Reshaping a nanobody against a Wbl-type protein

The nanobody covers a mostly helical surface, with charged and aromatic side chains and a few adjoining loops, on a 4Fe-4S Wbl-type domain-containing protein from Nocardiopsaceae. All structures and outcomes here come from computation, with nothing measured at the bench.

Target sequence: MDPREMTNRQLGDVLLATTRPCASSPELFFATDDETESARRMREQAASVLCAECPARRLCFEYATRTEPEHGFWAGCTAEEIRMFNQLGEVA

Starting nanobody: QVKLEESGGGLVQAGGSLRLSCAASGSTFGIGIMGWFRQAPGKEREFVADIIPLFGKTYYADSVKGRFTIYRDNYKNTVYLQMNSLKPEDTAVYYCNAYRPRPGYDYWGQGTQVTVSS

Co-folded model of the target and the binder:
């Protein structure tokens, strides 16, 4: 099914039904309040490796660009990077 | 509209190298995901590699990791796929793709044939 033809709920349902490496290591996908910059880089680097192997990476990217989650690491990108990606498309 | 034109395909012996090019024209180049897919006869089109140009983030199919490299030249509005250590199973038509979820578009090139002989 073409992701662009799915609702946000349908995309979320497909993602939950797909085996995702992040499900086994959710701590890599959330910042802590006391996290140093070097710890953040290490965590995001580890999360990025999992996203690179994720069979649902493009669907995850689609979901994140459409829902603009406030937090987390999505399809190899931070929530902030997802918002920047969207902003650039709006002005282009 | 975005127009995508692939080049660089051809016949090469196993272990050889090729560089594919995808030249994009249009006002929206560089703001979406650019990538490569391939399709061998009788098989479904499969993902090879893509790049998010804004961040320079690259992703590869397991079958090509360590052998293929995707990169971009912003001055030429061109995305490249360097293919090293080619194997007969890499034989396929390679398609350039420009994809953006929002605003939505999904453009495809016409394809370029890569044939790897053993």
């Amino acid at each position: 099914m073409d992701p662009r033809e799915m609702t946000n709920r349908q995309l979320g349902d497909v993602l939950l039904a797909t085996t995702r490496p992040c499900a086994s290591s959710p701590e890599l996908f959330f910042a802590t309040d006391d996290e140093t910059e070097s710890a953040r880089r290490m965590r995001e680097q580890a999360a990025s490796v999992l996203c690179a192997e994720c069979p649902a990476r493009r669907l995850c990217f689609e979901y994140a660009t459409r829902t603009e989650p406030e937090h987390g690491f999505w399809a190899g990108c931070t929530a902030e990077e997802i918002r920047m990606f969207n902003q650039l498309g709006e002005v282009a | 509209q975005v127009k995508l034109e692939e080049s660089g395909g051809g016949l090469v012996q196993a272990g050889g190298s090729l560089r594919l090019s995808c030249a994009a024209s249009g006002s929206t180049f560089g703001i979406g995901i650019m990538g490569w897919f391939r399709q061998a006869p009788g098989k479904e089109r499969e993902f090879v590699a893509d790049i998010i140009p804004l961040f320079g983030k690259t992703y590869y199919a397991d079958s090509v990791k360590g052998r293929f490299t995707i990169y971009r030249d912003n001055y030429k509005n061109t995305v490249y796929l360097q293919m090293n250590s080619l194997k007969p199973e890499d034989t396929a038509v390679y398609y350039c793709n420009a994809y953006r979820p929002r605003p939505g578009y999904d453009y495809w090139g016409q394809g370029t044939q890569v044939t790897v002989s053993s």

Residues are numbered sequentially along each chain, not by an antibody scheme. Each round changes the parent, meaning the best nanobody so far, whose three binding loops are CDR1, CDR2 and CDR3.

Round 1. What happens with aspartate in place of Gly32 in CDR1, and tyrosine and glycine in place of Asn97 and Pro101 in CDR3? Prediction: The variant ranks far lower. In the parent, Asn97 hydrogen-bonds to target Arg58, Pro101 rests against target Phe61, Glu62, Thr65 and Phe85, and Gly32 grazes that last ring. The variant cannot be placed reliably, so the cause stays unclear.

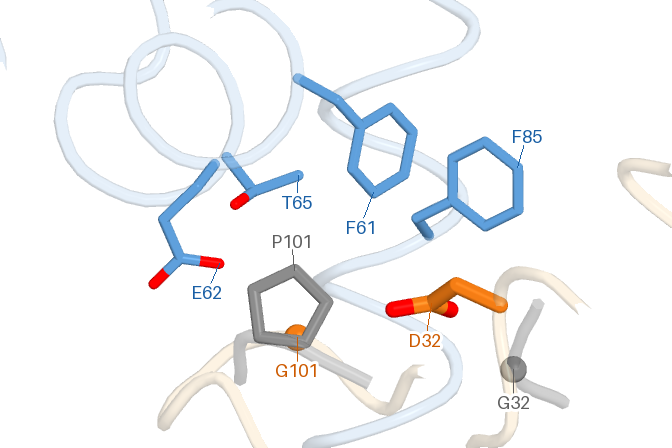
Glycine in place of Pro101 and aspartate in place of Gly32, near target Phe61 and Phe85, with old side chains gray, new ones orange and target residues blue. The close-ups each come from a single predicted structure, whose polar contacts are dashed; some don't hold up in repeat predictions, and the text doesn't count them.

Round 2. What about tyrosine in place of Phe55 in CDR2, aspartate in place of Tyr99 and alanine in place of Pro101? Prediction: Binding is expected to be weaker, with no dependable pose. The parent's Phe55 lies against target Cys77, Glu81, Met84 and Phe85. Its Tyr99 hydrogen-bonds to target Glu62, which an aspartate might repel, though no change is isolated.

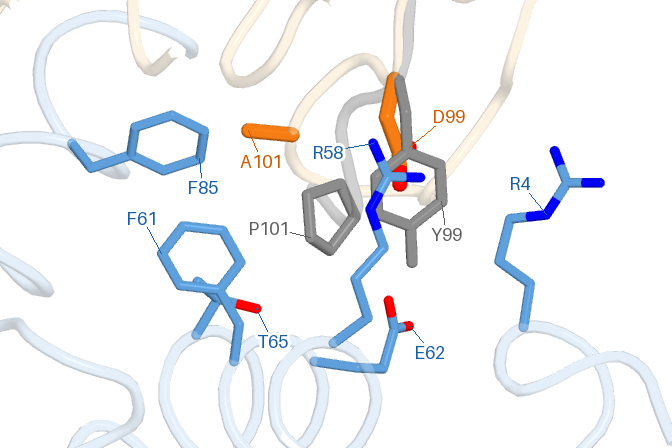
Alanine in place of Pro101 and aspartate in place of Tyr99, laid onto the parent's pose near target Arg58, Phe61 and Glu62.

Round 3. How does the nanobody fare with threonine in place of Asp50 in CDR2, leucine in place of Phe55 and lysine in place of Tyr105 in CDR3? Prediction: It underperforms badly in silico, and its placement is uncertain. Threonine cannot reproduce Asp50's salt bridges to target Arg57 and Arg58. Losing the Phe55 ring, or adding positive charge where Tyr105 brushes target Arg4, could also contribute.

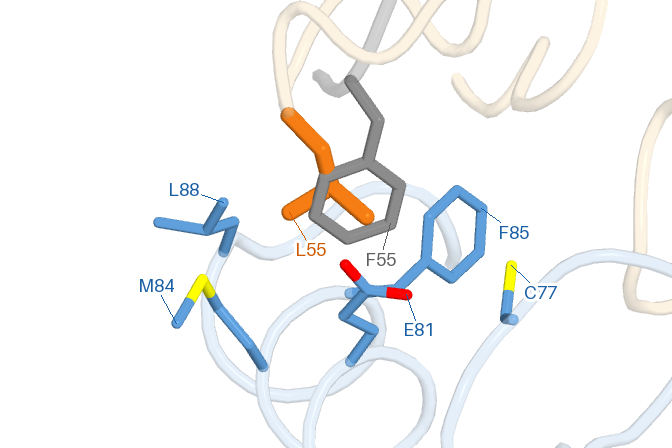
Leucine in place of Phe55, with target Cys77, Glu81, Met84 and Phe85.

Round 4. What follows from leucine in place of Ile31 in CDR1, with histidine and glutamate in place of Arg100 and Asp106 in CDR3? Prediction: The ranking hardly moves. Leu31 only skims target Phe85, while His100 gives up the arginine's packing and hydrogen bond there. The acid at 106 switches its salt bridge from target Arg4 to Arg58. Gains and losses may cancel, and the parent stays.

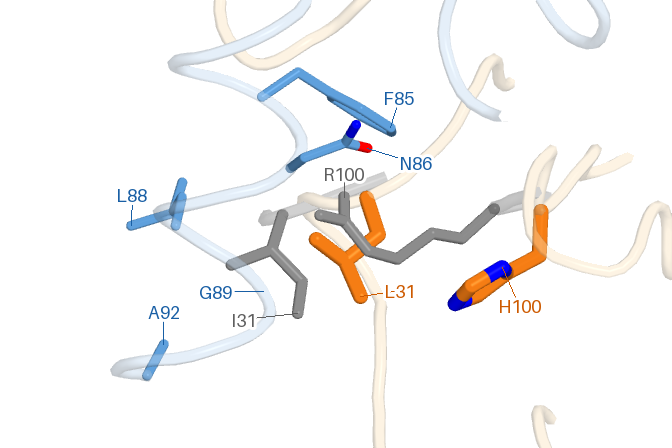
Histidine in place of Arg100 and leucine in place of Ile31, near target Phe85 and Asn86.

Round 5. What is the effect of phenylalanine in place of Asn97 and alanine in place of Pro101? Prediction: The variant ranks about level with the parent, which is retained. Phe97 trades a hydrogen bond to target Arg58 for packing. Ala101 keeps only target Phe61 and Phe85, while the backbone of nanobody Arg102 gains a hydrogen bond to target Glu62. Proline is evidently not essential here.

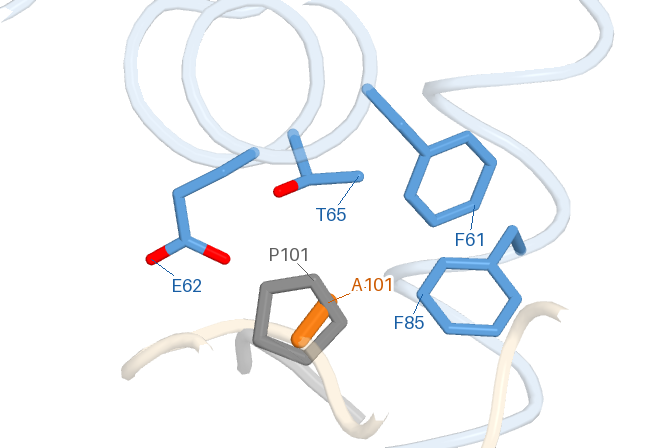
Alanine in place of Pro101, with target Phe61, Glu62, Thr65 and Phe85.

Round 6. And leucine alone in place of Pro101? Prediction: This is expected to be a stronger binder, and it becomes the parent. Leucine loses target Thr65 but keeps Phe61, Glu62 and Phe85, and the nanobody's Arg102 backbone again bonds to target Glu62. Leucine plausibly frees the loop from proline's constraint while offering the aromatic rings more surface than alanine does.

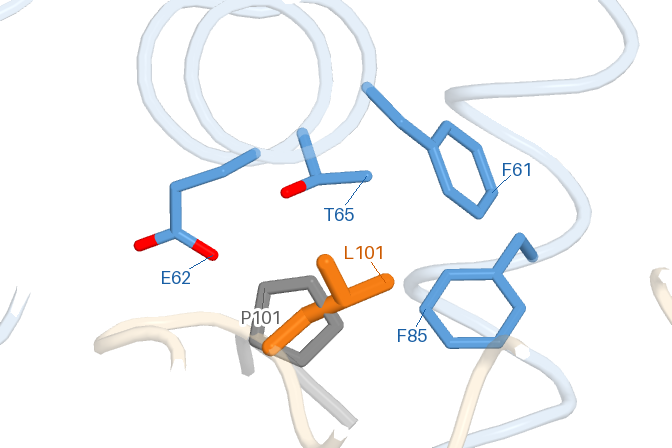
Leucine in place of Pro101, with target Phe61, Glu62, Thr65 and Phe85.

Round 7. What comes of leucine in place of Ile31, threonine in place of Leu54 in CDR2 and asparagine in place of Gly104 in CDR3? Prediction: Modelled binding is much weaker, without a trustworthy pose. In the parent, Ile31 grazes target Phe85, Leu54 nestles against target Phe85 and Leu88, and Gly104's backbone bonds to target Glu62. Threonine may cover the greasy patch poorly, or asparagine may disturb the loop.

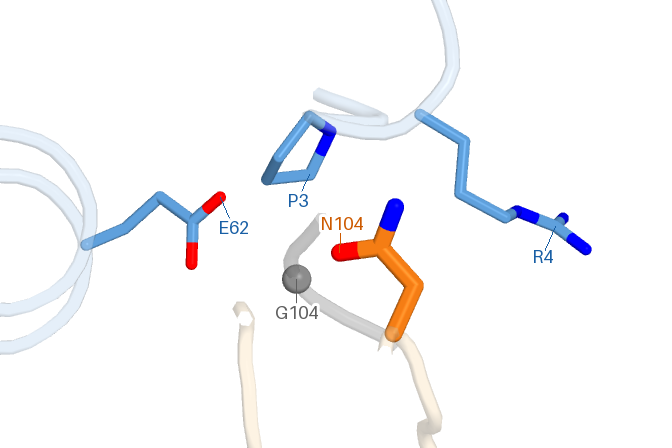
Asparagine in place of Gly104, laid onto the parent's pose near target Pro3, Arg4 and Glu62.

Round 8. How about serine and tryptophan in place of Phe29 and Gly30 in CDR1, plus histidine in place of Tyr105? Prediction: The variant outperforms the parent in silico, and all three changes carry forward. Ser29 largely surrenders the phenylalanine's contact with target Gly89 and Glu90. Where glycine made little contact, Trp30 spreads across those residues and target Phe85 and Asn86, hydrogen-bonding to the Gly89 backbone. His105 keeps the packing against target Arg4 and adds a hydrogen bond. Either gain could matter.

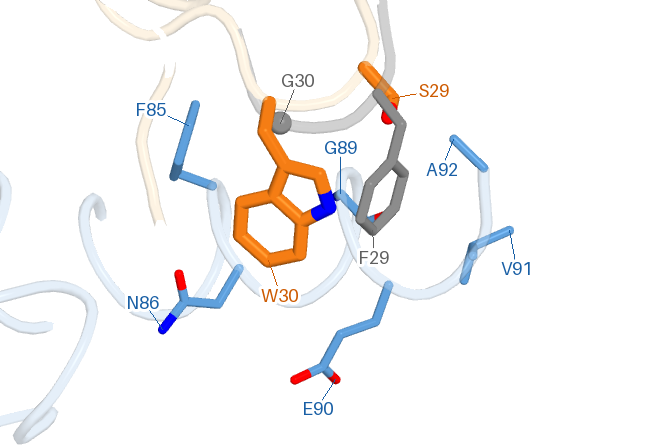
Tryptophan in place of Gly30 and serine in place of Phe29, near target Phe85, Asn86, Gly89 and Glu90.

Round 9. What does asparagine do in place of Lys57 in CDR2? Prediction: Computed binding is essentially unchanged, and lysine stays. Asparagine preserves the hydrogen bond to the backbone of target Gly76 but loses the salt bridge to target Glu81, suggesting that this charge pair adds little.

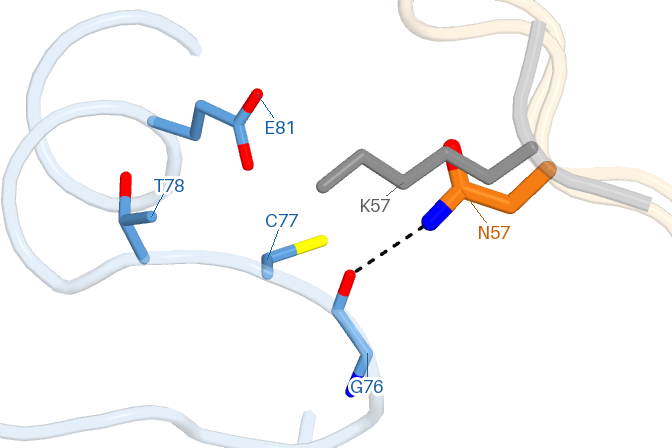
Asparagine in place of Lys57, with target Gly76, Cys77 and Glu81.

Round 10. What results from leucine in place of Tyr99 and glutamine in place of Leu101? Prediction: The pair ranks higher and enters the parent. Leu99 leans on target Arg58, as the tyrosine does in the parent. Gln101 keeps target Phe61 and Phe85 and exchanges Glu62 for Thr65, while nanobody Arg102 gains packing with target Arg66 and a salt bridge to Glu68. Glutamine may suit this border between aromatic and polar residues, although the two changes share the result.

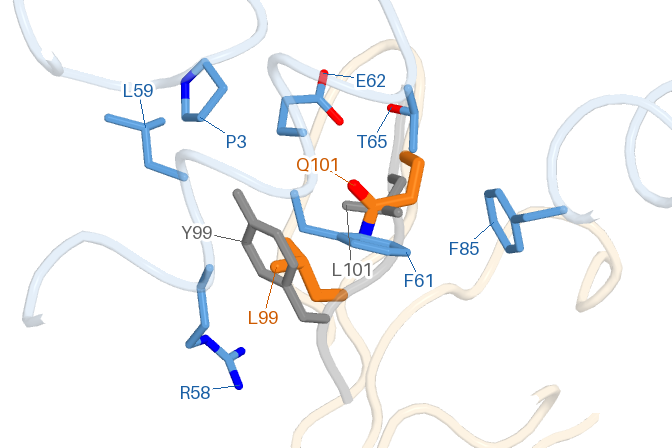
Glutamine in place of Leu101 and leucine in place of Tyr99, near target Arg58, Phe61, Thr65 and Phe85.

Round 11. How does arginine fare in place of Leu54? Prediction: Expected binding weakens. Arginine still reaches target Leu88 but loses Phe85, and the nanobody's Arg102 backbone lets go of target Glu62. This nonpolar patch seems to prefer a nonpolar partner.

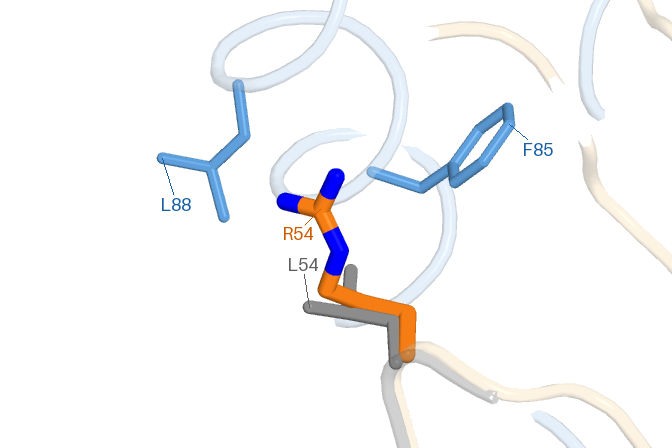
Arginine in place of Leu54, with target Phe85 and Leu88.

Round 12. What if proline returns in place of Gln101? Prediction: It underperforms in silico. Proline touches all of glutamine's partners and target Glu62 as well, but nanobody Arg102 loses its backbone bond to that residue and its salt bridge to target Glu90. As in round 6, the effect on the surrounding loop appears to outweigh the residue's own contacts.

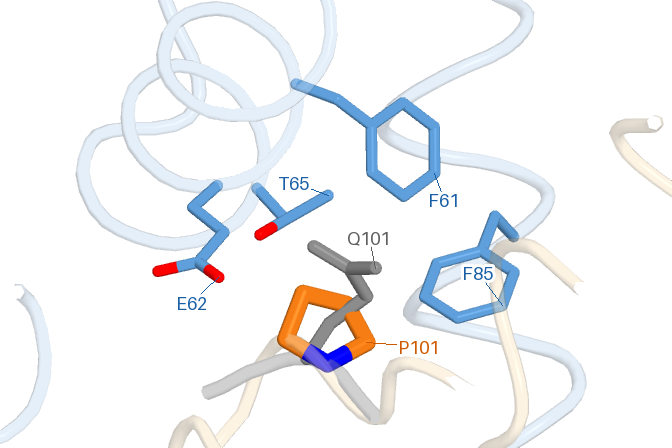
Proline in place of Gln101, with target Phe61, Glu62, Thr65 and Phe85.

Round 13. What about alanine in place of Gly32 and isoleucine in place of Gly104? Prediction: This is expected to be a far weaker binder. Ala32 sits more firmly against target Phe61 and Phe85, and Ile104 meets target Arg4, Glu62 and Arg66. However, the backbone bonds from nanobody positions 102 and 104 to target Glu62 vanish, and Gln101 leaves target Phe61. Added bulk at either glycine may push CDR3 out of position.

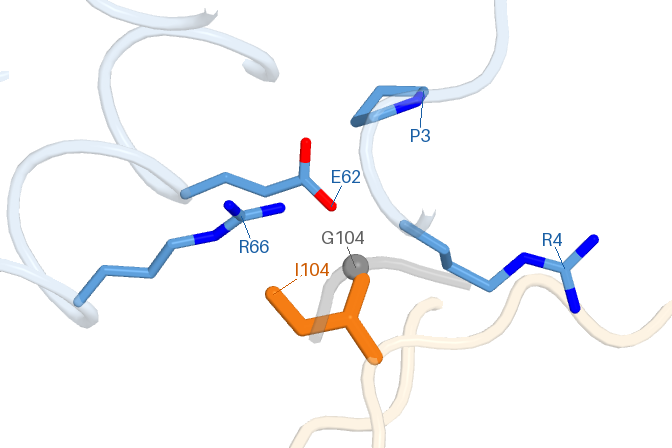
Isoleucine in place of Gly104, with target Arg4, Glu62 and Arg66.

Round 14. What happens with tryptophan in place of Tyr59 in CDR2 and asparagine in place of Arg100? Prediction: The variant ranks lower. Tryptophan covers target Ala52 and Arg57 just as tyrosine does, and either residue at 100 only brushes target Glu62. These contacts do not explain the drop, though nanobody Arg102 again loses its backbone bond.

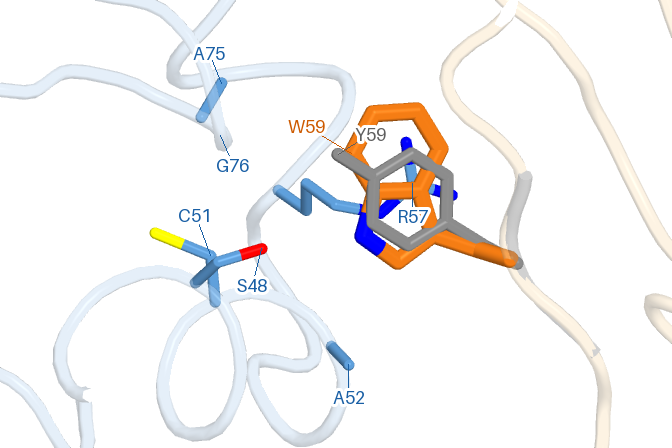
Tryptophan in place of Tyr59, with target Ala52 and Arg57.

Round 15. What does glutamate alone do in place of Asp106? Prediction: Computed binding is weaker. Both acids pair with target Arg58, but nanobody Pro103 slips off target Arg4, and Arg102 loses target Arg66 and its backbone bond to Glu62. The longer side chain may shift this parent's loop, although the same change passes without net cost among those of round 4.

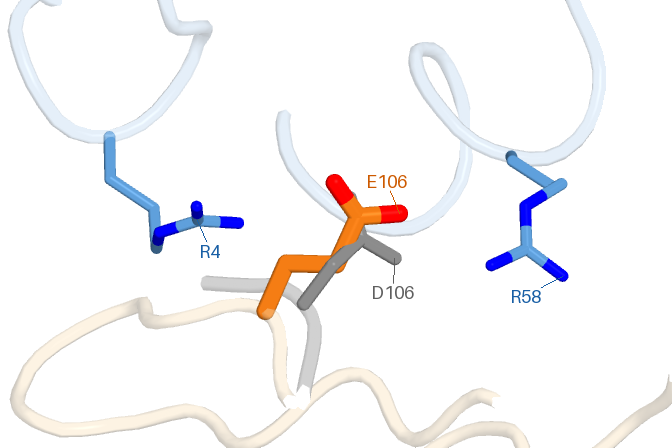
Glutamate in place of Asp106, with target Arg4 and Arg58.

Round 16. What follows from glutamate in place of Ile33 in CDR1, tryptophan in place of Asn97 and tyrosine in place of Gln101? Prediction: The variant ranks far lower. Glu33 forms salt bridges with target Arg57 and Arg58 but abandons isoleucine's contact with target Phe61. Trp97 replaces a hydrogen bond to target Arg58 with packing, and Tyr101 reaches that arginine too. Nanobody Phe37 loses target Arg58 and Ile52 loses target Phe61, so crowding may outweigh the new charge pairs.

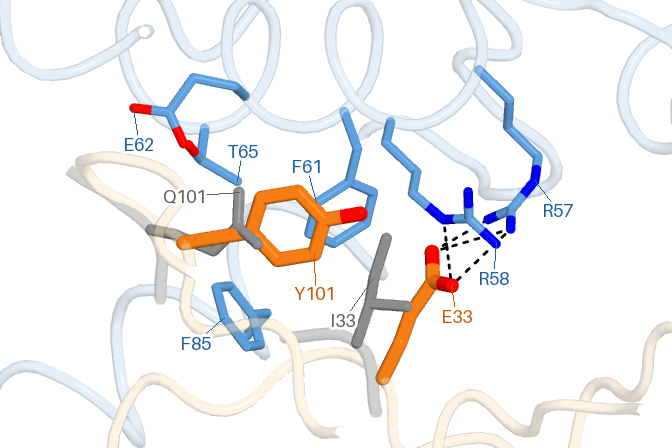
Tyrosine in place of Gln101 and glutamate in place of Ile33, near target Arg57, Arg58 and Phe61.

The best design is the one from round 10, carrying Ser29, Trp30, Leu99, Gln101 and His105. It ranks far higher than the start, with a confidently modelled interface.

Final nanobody: QVKLEESGGGLVQAGGSLRLSCAASGSTSWIGIMGWFRQAPGKEREFVADIIPLFGKTYYADSVKGRFTIYRDNYKNTVYLQMNSLKPEDTAVYYCNALRQRPGHDYWGQGTQVTVSS

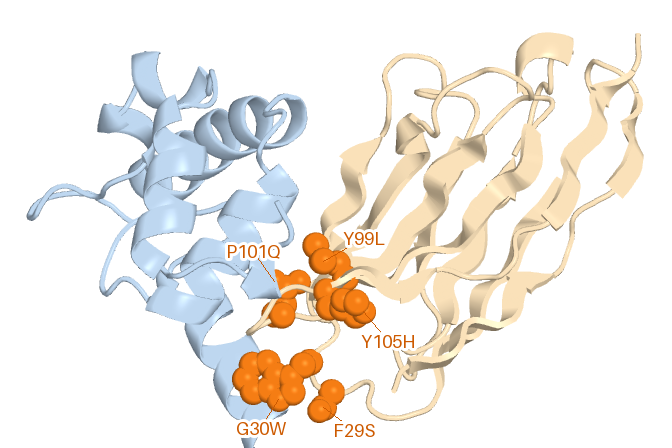
The whole final complex, with the target pale blue, the nanobody pale orange and side chains that differ from the start as orange spheres.

The predictions favor a binder that covers the target's Phe61, Met84, Phe85 and Leu88 with nonpolar side chains, here Ile33, Ile52, Leu54 and Phe55, and extends toward target Gly89 with Trp30. Target Arg57 and Arg58 are met by the short acids Asp50 and Asp106, supported by Asn97 and Leu99, and target Arg4 by His105. Some of these preferences rest only on grouped changes.

In CDR3, the predictions favor a flexible, medium-sized residue at 101, such as glutamine or leucine, and a loop that lets the backbones of Arg102 and Gly104 reach target Glu62. They argue against proline at 101, arginine at 54, a longer acid at 106 and, less certainly, enlarging the glycines at 32 and 104 or crowding target Arg58.